Designing a minibinder for an Alphaproteobacteria antitoxin

The target is an antitoxin from Alphaproteobacteria, possibly a single domain of it: MNAISVTELRKNLAAAIDRVTADHDYTIITREGGKPAAVLMSLEDFASWQETEYLLRSPANAERLRKAVAELDAGKGQARDLIE

The starting binder has this sequence: SSEVKSQVKFLLGLLQVILEDVLRALKEHEEESEEIRNLLEEAKEFYREFQKMVRYFLKNEKDEEKLEEILKKLRKFHYELFKLVRRVRKAFQ

Co-folded model of the target and the binder:
């Protein structure tokens, strides 16, 4: 994940936008004086994460996510027989 | 303990949920159109790639450099998968 200062962003704004839209890699924008950081991402990536958040508002889907993570924690990453 | 490792596990779990839903929906309706059958084949390819990333994670979960690599690939995969998801939704309208 890339991090740049506000000063660097100001100098290279167009290139920073091109980078996040081409690479789908988020950029952290740092600020001096302990001010909160911000994130720069493509609109398409933001939309994808909004859809993800909506999906996880379902209690059933949230439970499925918790189970999938628990399987990974137990050293299991099973291929599901959904297509074979 | 690694923040990257936690992000990787979250994203793998999330992608599994999405892929299961997509594959199930497409398989249930595959007789309805050639478009749905074609989307099913695309979704199967996504699932095979996902399985490779799961196996790679399980083999390398203690290697911080490889975890960073996996996370980057998963973010790109998430983006590409949602492009497919949107096409699937349109096909069911």
């Amino acid at each position: 994940m890339n991090a740049i200062s506000v000063t660097e962003l100001r100098k290279n704004l167009a290139a920073a936008i091109d980078r996040v839209t081409a690479d789908h890699d988020y950029t952290i924008i740092t600020r001096e004086g302990g001010k909160p950081a911000a994130v720069l991402m493509s609109l398409e990536d933001f939309a994808s994460w909004q859809e993800t958040e909506y999906l996880l508002r379902s209690p059933a889907n949230a439970e499925r996510l918790r189970k999938a993570v628990a399987e990974l924690d137990a050293g299991k990453g099973q291929a599901r027989d959904l297509i074979e | 303990s690694s923040e990257v490792k936690s992000q990787v596990k979250f994203l793998l779990g999330l992608l599994q949920v999405i892929l299961e839903d997509v594959l199930r929906a497409l398989k249930e309706h595959e007789e309805e159109s050639e478009e749905i059958r074609n989307l099913l084949e695309e979704a199967k390819e996504f699932y095979r790639e996902f399985q490779k990333m799961v196996r790679y994670f399980l083999k390398n979960e203690k290697d911080e450099e490889k975890l960073e690599e996996i996370l980057k690939k998963l973010r790109k995969f998430h983006y590409e998968l949602f492009k497919l998801v949107r096409r699937v939704r349109k096909a069911f309208q």

Every structure and every effect on binding described here is predicted by computer rather than measured.

What happens when the binder takes two swaps, glutamate 20 to valine and tyrosine 79 to leucine? Glu20 forms salt bridges with the target's Arg64 and Arg80, while Tyr79 lies against target His24 and hydrogen-bonds to Glu44. The mutant is a poorer predicted binder, so the starting design remains the parent sequence, the best so far. No reliable complex emerges. Losing polar links from two helices may be responsible, though the swaps cannot be judged separately.

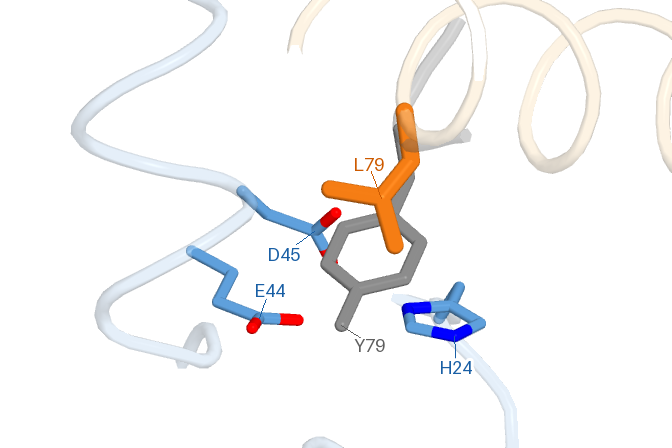
Tyrosine 79 to leucine beside target His24, Glu44 and Asp45, with the old side chain gray, the new one orange and the target's residues blue. Throughout, dashed lines are the polar contacts of just the one model drawn; the description keeps to bonds found in a majority of the models.

How about leucine 23 to tyrosine, phenylalanine 50 to tyrosine and arginine 75 to lysine? Leu23 rests on target Leu82 and Ile83, Phe50 has no lasting contact, and Arg75 only brushes the target's Met1 and its loop from His24 to Tyr26. This is a better predicted binder, and it becomes the parent sequence. Lys75 settles against target Asp25 and Tyr26, forming a salt bridge with the aspartate. Tyr23 merely grazes the target's tail and Tyr50 makes no contact, so the lysine is the likeliest contributor.

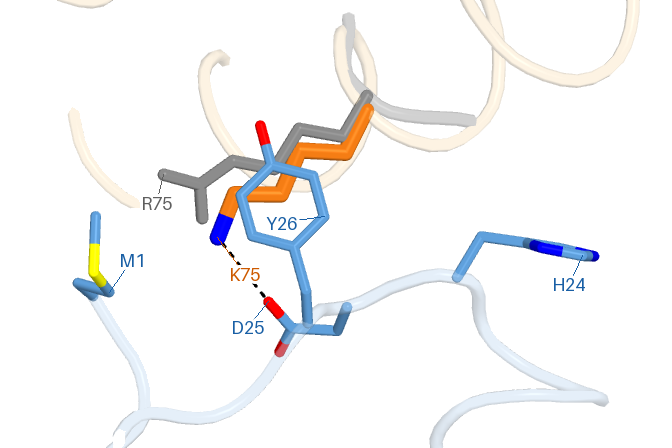
Arginine 75 to lysine, with target Met1, His24, Asp25 and Tyr26.

What do glutamate 68 to tyrosine and phenylalanine 92 to valine do? Glu68 skims target Met1, and Phe92 has no regular partner. The result is a better predicted binder, and both swaps are kept. Tyr68 now lies against Met1, plausibly because an aromatic ring suits methionine's greasy side chain better than a carboxylate does. Val92 stays out of contact, and its share is unknown.

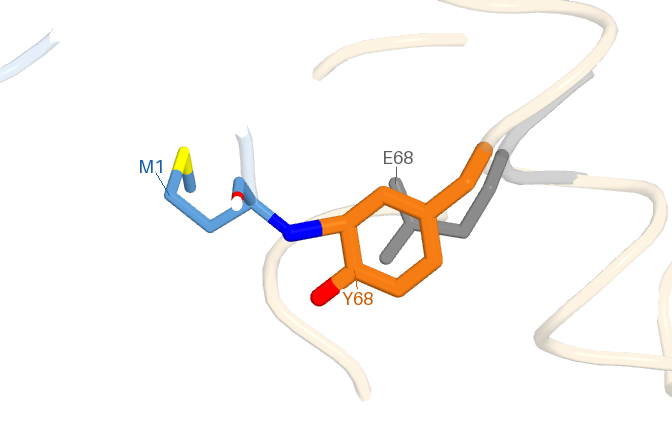
Glutamate 68 to tyrosine, next to target Met1.

What follows from glycine 13 to isoleucine with valine 54 to histidine? Gly13 lightly touches target Leu65, Ala68, Val69 and Leu72, and Val54 sits against target Gly77. The mutant is a far poorer predicted binder and is dropped. The model cannot place it with confidence. Glycine probably lets the target's helix come close, leaving little room for isoleucine, although the larger histidine could also interfere.

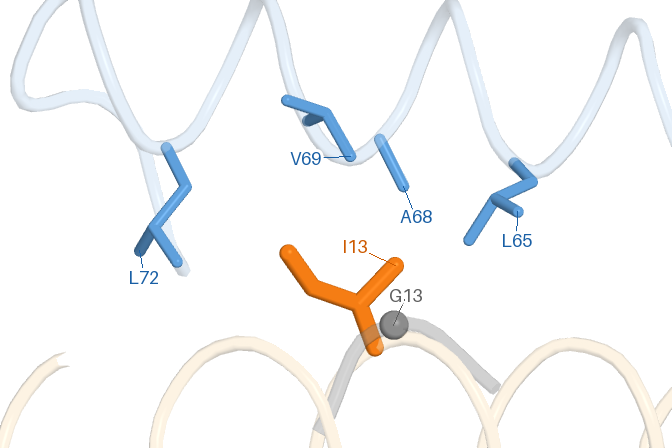
Glycine 13 to isoleucine, facing target Leu65, Ala68, Val69 and Leu72.

How does the binder respond to leucine 12 to isoleucine and lysine 75 to asparagine? Leu12 contacts target Leu72. In the current parent sequence, Lys75 lies along target Asp25 and Tyr26, pairing with the aspartate's charge and hydrogen-bonding to the tyrosine's backbone. A far poorer predicted binder results, and neither swap stays. Ile12 still meets Leu72, but Asn75 has only glancing contacts, and binder Phe10 shifts from target Trp49 to Leu56. Asparagine seems too short to replace lysine, and it lacks the charge.

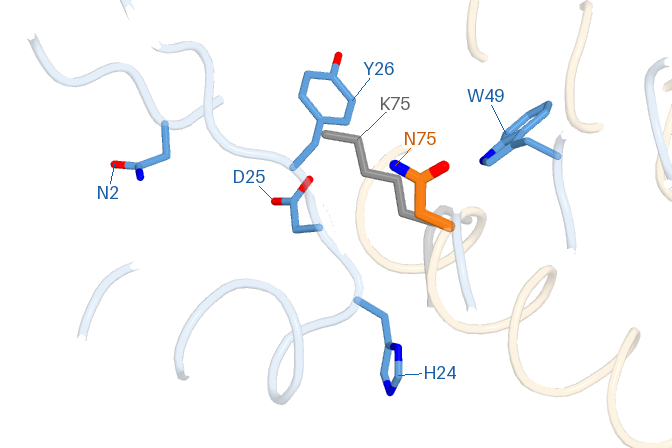
Lysine 75 to asparagine, among target His24, Asp25, Tyr26 and Trp49.

What if leucine 12 to isoleucine comes with leucine 58 to phenylalanine and lysine 75 to arginine? Leu12 meets target Leu72, Leu58 covers target Gly75 and Gly77, and Lys75 holds Asp25 and Tyr26. This combination is set aside as a poorer predicted binder. Arg75 keeps the salt bridge but loses the backbone hydrogen bond. Ile12 stays on Leu72 and Phe58 now reaches it too, while binder Phe57 and Val54 lose their contacts. Both crowding by the ring and a looser fit of arginine are plausible causes.

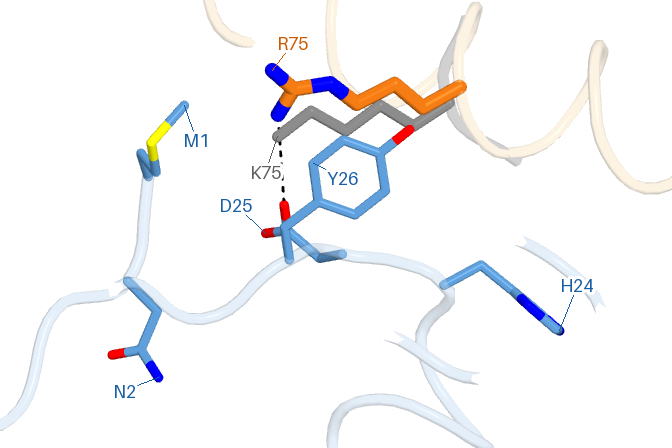
Lysine 75 to arginine, beside target Asp25 and Tyr26.

What comes of tyrosine 23 to valine and lysine 44 to glutamine? Tyr23 now rests on target Leu82 and Ile83 and hydrogen-bonds to the Leu82 backbone, while Lys44 has no consistent contact. As a predicted binder the mutant is about level with the parent sequence, which stays. Val23 still touches Leu82, and Gln44 finds no partner. Binder Lys27 takes over the backbone hydrogen bond, perhaps making up for the tyrosine.

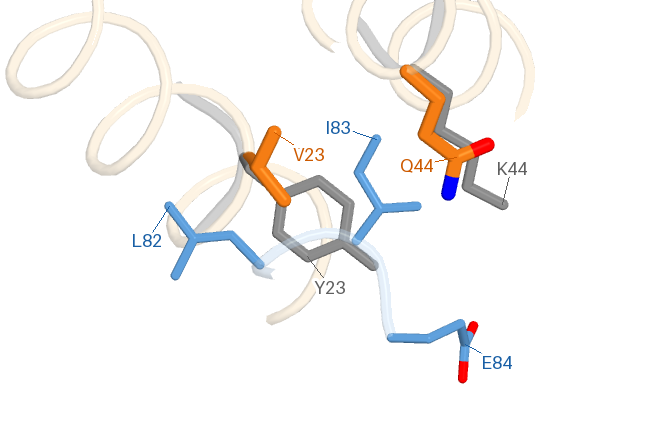
Tyrosine 23 to valine and lysine 44 to glutamine, with target Leu82, Ile83 and Glu84.

And lysine 75 to leucine together with phenylalanine 82 to leucine? Lys75 has its links to target Asp25 and Tyr26, and Phe82 lies over target Ser48 and Glu51. The pair gives a poorer predicted binder and is not kept. The binder's new Leu82 retains the same neighbors. Leu75 touches target Tyr26 and Trp49 but can make neither polar link, and binder Phe10 leaves Trp49. Binder Lys72 picks up a salt bridge to Asp25, apparently without making up the difference.

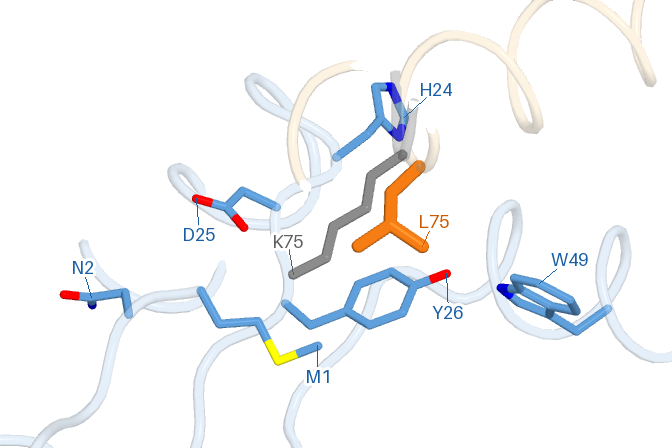
Lysine 75 to leucine, near target Asp25, Tyr26 and Trp49.

What is the effect of glutamate 3 to alanine, valine 54 to isoleucine and lysine 72 to isoleucine? Glu3 has no stable contact, Val54 meets target Gly77, and Lys72 leans on target Asp25. The outcome is a far poorer predicted binder, so the parent sequence stands. Ala3 remains out of contact and Ile54 still meets Gly77. Ile72, however, lets go of Asp25, and binder Lys75 loses its close fit there and its backbone hydrogen bond. Lys72 may help seat its neighbor on this loop.

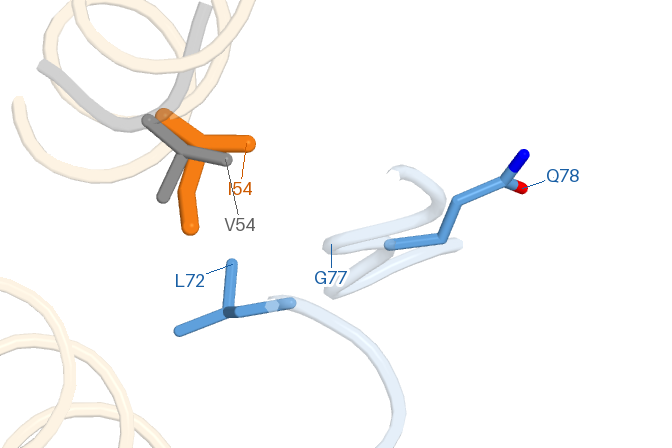
Valine 54 to isoleucine, with target Leu72, Gly77 and Gln78.

What happens on reverting tyrosine 23 to leucine and lysine 75 to arginine? Tyr23 holds target Leu82 and Ile83, and Lys75 holds Asp25 and Tyr26. The reversion is a poorer predicted binder and is discarded. Leu23 makes no lasting contact, and Arg75 again has the salt bridge without the backbone hydrogen bond. Since valine was tolerated at position 23, the arginine is the stronger suspect, suggesting that this loop needs lysine's shape as well as its charge.

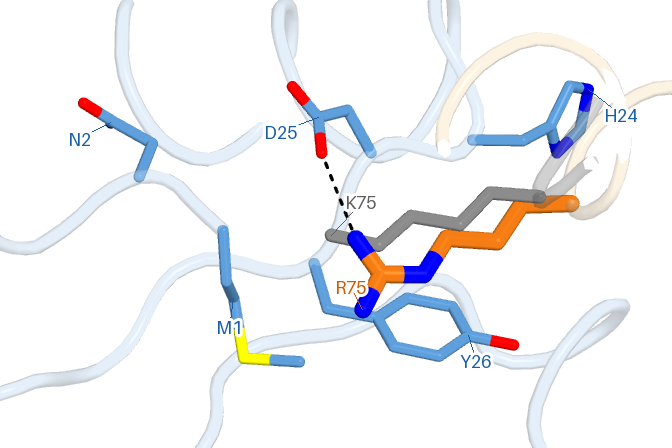
Lysine 75 to arginine, with the target's His24, Asp25 and Tyr26.

How do valine 17 to leucine and histidine 78 to glutamine fare? Val17 contacts target Arg64 and Leu65, with a backbone hydrogen bond to the arginine. His78 lies against target Ser48 and Trp49 and hydrogen-bonds to Thr52. They make a poorer predicted binder, and both are dropped. Leu17 adds target Asn61, while Gln78 keeps only the Thr52 bond. Binder Phe10, Leu11 and Leu14 all lose Trp49, which suggests that the histidine ring helps organize the cluster around this tryptophan.

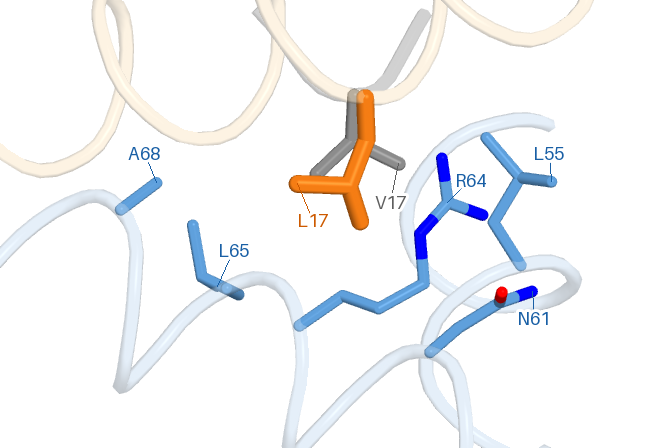
Valine 17 to leucine, against target Asn61, Arg64 and Leu65.

What about lysine 27 to phenylalanine with arginine 89 to glutamate? Lys27 has no steady partner in the parent sequence, and Arg89 forms a salt bridge with target Glu51. This mutant is a far poorer predicted binder and goes no further. Phe27 touches nothing consistently, while Glu89 puts a negative charge beside Glu51, and binder Arg86 loses its hydrogen bond to target Ser48. Turning attraction into repulsion is the most likely explanation.

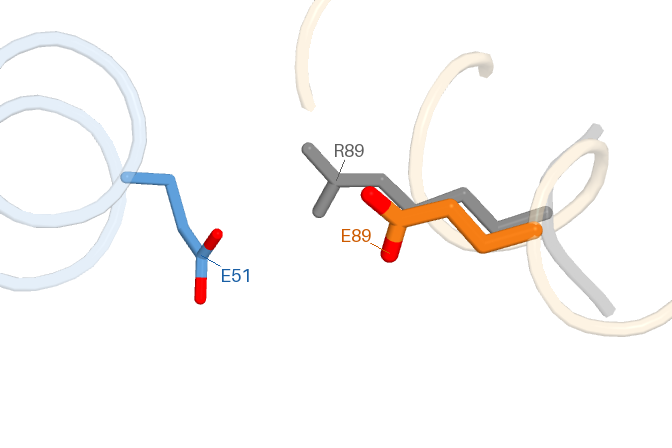
Arginine 89 to glutamate, opposite target Glu51.

Where do lysine 5 to isoleucine and leucine 14 to valine lead? Lys5 makes no regular contact, and Leu14 sits against target Trp49 and Thr52. They yield a better predicted binder, the new parent sequence. Val14 keeps Thr52 and trades Trp49 for Leu65, Ile5 stays off the target, and binder Phe57 loses target Leu72. The smaller valine may let the helices settle together differently, but the contacts do not clearly explain the gain.

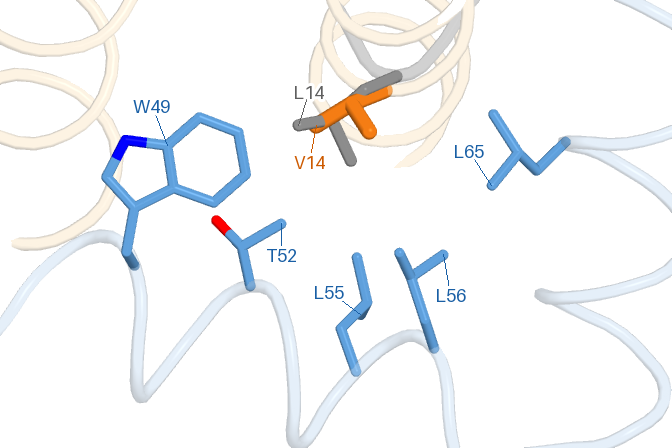
Leucine 14 to valine, among target Trp49, Thr52, Leu55, Leu56 and Leu65.

What do tyrosine 23 to leucine and arginine 24 to glutamate bring? Tyr23 rests on target Leu82 and Ile83, while Arg24 sits near the like charge of target Arg64. The mutant is neither a better nor a poorer predicted binder, and the parent sequence is retained. Leu23 keeps Ile83, and binder Lys27 again bonds to the Leu82 backbone. Glu24 removes the repulsion but forms no salt bridge, so this exposed edge appears fairly forgiving.

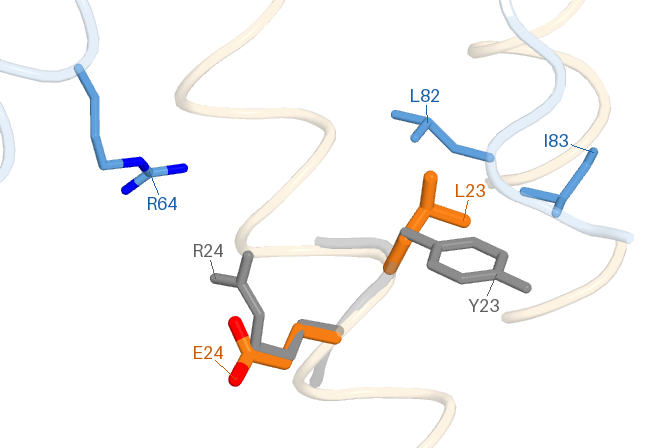
Tyrosine 23 to leucine and arginine 24 to glutamate, with target Arg64, Leu82 and Ile83.

How does glutamine 16 to leucine work out alongside alanine 43 to phenylalanine? Gln16 grazes target Ala68 and Gln78, and Ala43 has no lasting contact. Together they give a better predicted binder and are carried forward. Leu16 still only grazes the same residues, but Phe43 reaches target Ile83, a new hydrophobic contact that may account for the gain. Elsewhere, binder Val14 moves from Thr52 to Trp49 and Val17 gains Asn61, while Val17 and Glu20 give up their polar links to target Arg64.

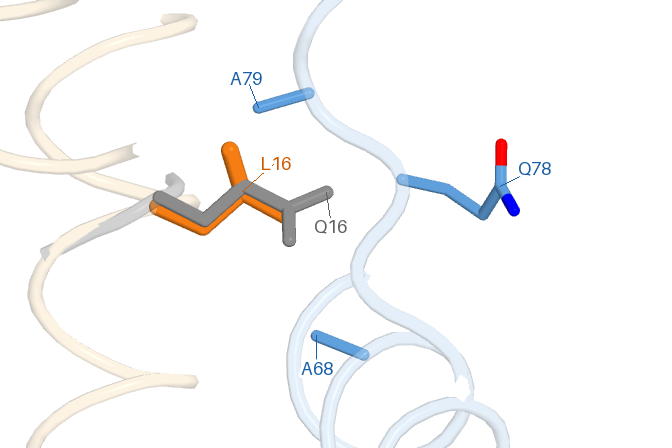
Glutamine 16 to leucine, near target Ala68, Gln78 and Ala79.

What results from leucine 12 to isoleucine, valine 17 to isoleucine and leucine 19 to phenylalanine? Leu12 touches target Leu72, Val17 fits against target Asn61, Arg64 and Leu65, and Leu19 has no partner. The mutant is a poorer predicted binder and is left behind. Ile12 keeps Leu72, and Phe19 just brushes target Leu82. Ile17 exchanges Asn61 for a backbone hydrogen bond to Arg64, and binder Val14 slips from Trp49 to Thr52, hinting that the extra bulk shifts the first helix.

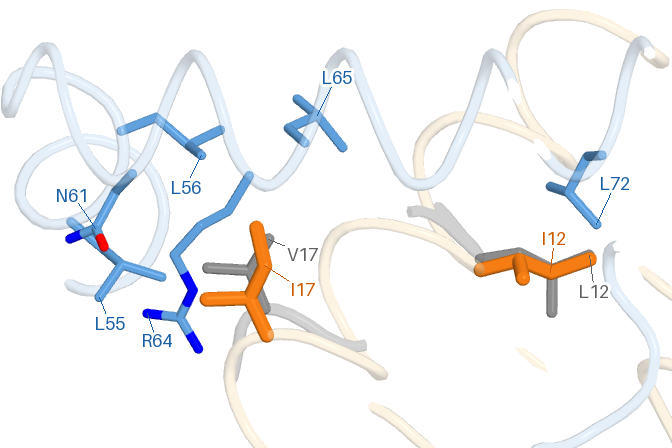
Valine 17 to isoleucine and leucine 12 to isoleucine, with target Asn61, Arg64, Leu65 and Leu72.

What if only valine 17 to isoleucine and leucine 19 to phenylalanine are made? As before, Val17 meets target Asn61, Arg64 and Leu65, and Leu19 is free of the target. This too is a poorer predicted binder, leaving the parent sequence unchanged. The new side chains sit much as they just did, and binder Val14 loses both Trp49 and Leu65. The setback therefore does not need the swap at position 12, and Ile17, more deeply involved than Phe19, is the likelier cause.

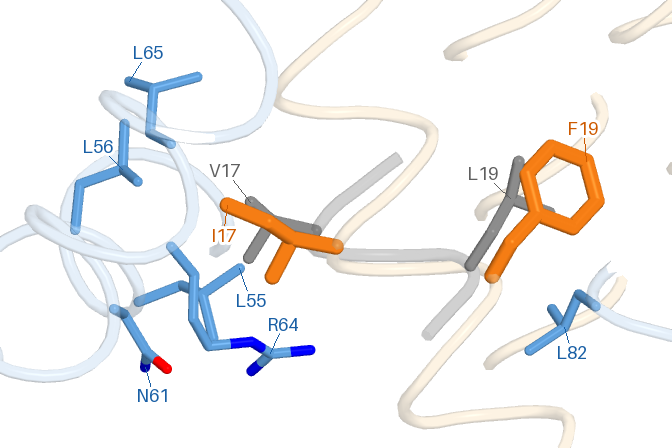
Valine 17 to isoleucine and leucine 19 to phenylalanine, with target Asn61, Arg64, Leu65 and Leu82.

How does a mutant with valine 17 to alanine, glutamate 20 to tryptophan and lysine 75 to leucine do? Val17 has the same target neighbors, Glu20 rests on target Leu82, and Lys75 grips Asp25 and Tyr26. It proves a far poorer predicted binder and is rejected. Ala17 only skims the target, Trp20 lies across Arg64 and Leu82, and Leu75 retains just Tyr26. Binder Val14 again loses Trp49. Weakening two separate patches probably outweighs whatever the tryptophan adds.

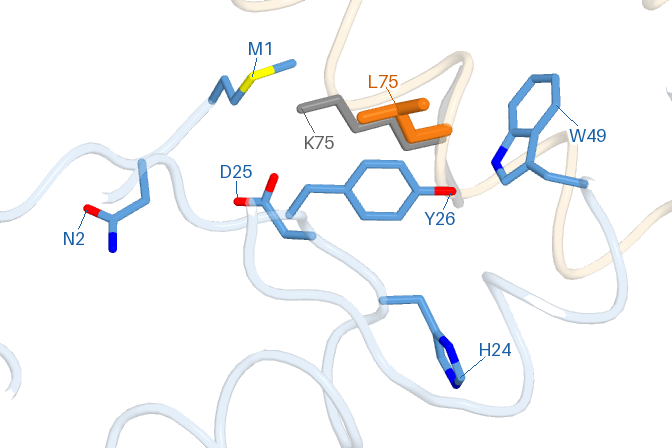
Lysine 75 to leucine, with target His24, Asp25, Tyr26 and Trp49.

What happens with valine 17 to isoleucine and histidine 78 to glutamine? Val17 sits by target Asn61, Arg64 and Leu65, and His78 contacts target Ser48, Trp49 and Thr52. The mutant is a far poorer predicted binder, and the parent sequence stays. Ile17 gains Leu55 and the Arg64 hydrogen bond but loses Asn61. Gln78 keeps Ser48 and Thr52, yet it parts from Trp49, as do binder Leu11 and Val14. Both swaps may be loosening the same tryptophan cluster.

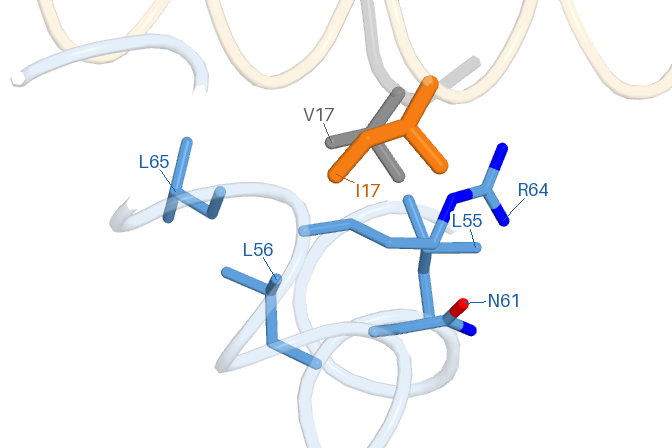
Valine 17 to isoleucine, among target Leu55, Leu56, Asn61, Arg64 and Leu65.

The best design overall is the one that gained Leu16 and Phe43, on top of Ile5, Val14, Tyr23, Tyr50, Tyr68, Lys75 and Val92. It is a far better predicted binder than the start, with a confidently modelled interface. Its sequence is: SSEVISQVKFLLGVLLVILEDVYRALKEHEEESEEIRNLLEEFKEFYREYQKMVRYFLKNEKDEEKLYEILKKLKKFHYELFKLVRRVRKAVQ

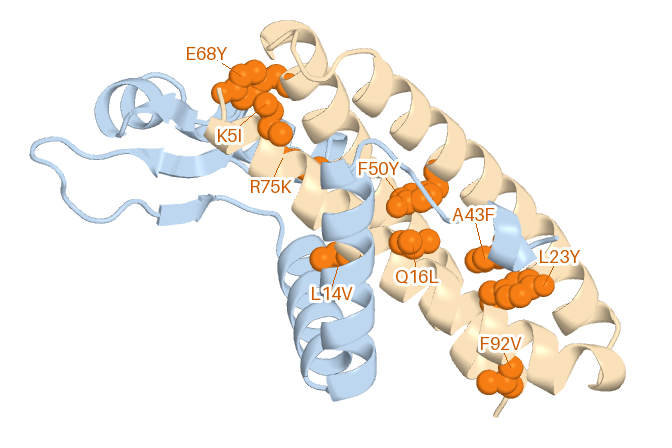
The whole final complex, with the target pale blue, the binder pale orange and the side chains that differ from the start as orange spheres.

What, then, does this target want? Because swaps always came in groups, the lessons for single positions are inferences. The predictions favor a hydrophobic first helix, with binder Phe10, Leu11 and Val14 gathered around target Trp49, helped by His78 from the third helix. They favor valine at binder position 17, against target Asn61, Arg64 and Leu65, along with glycine at 13 and leucine at 12 facing target Leu72.

On the third helix, the predictions favor positive charges opposite the target's acids. Binder Lys75, with Lys72 nearby, suits the Asp25 loop, while Arg86 and Arg89 pair with Glu51. Aromatic rings suit the remaining patches: binder Tyr68 on target Met1, Tyr79 on His24 and Glu44, Phe82 over Ser48, and Phe43 and Tyr47 on Ile83. Binder positions 23 and 24 appear more tolerant.

The predictions disfavor mutants that replace Lys75, even with arginine, put an acid at position 89, enlarge positions 13 or 54, make position 17 larger or smaller, or trade the ring of His78 for glutamine.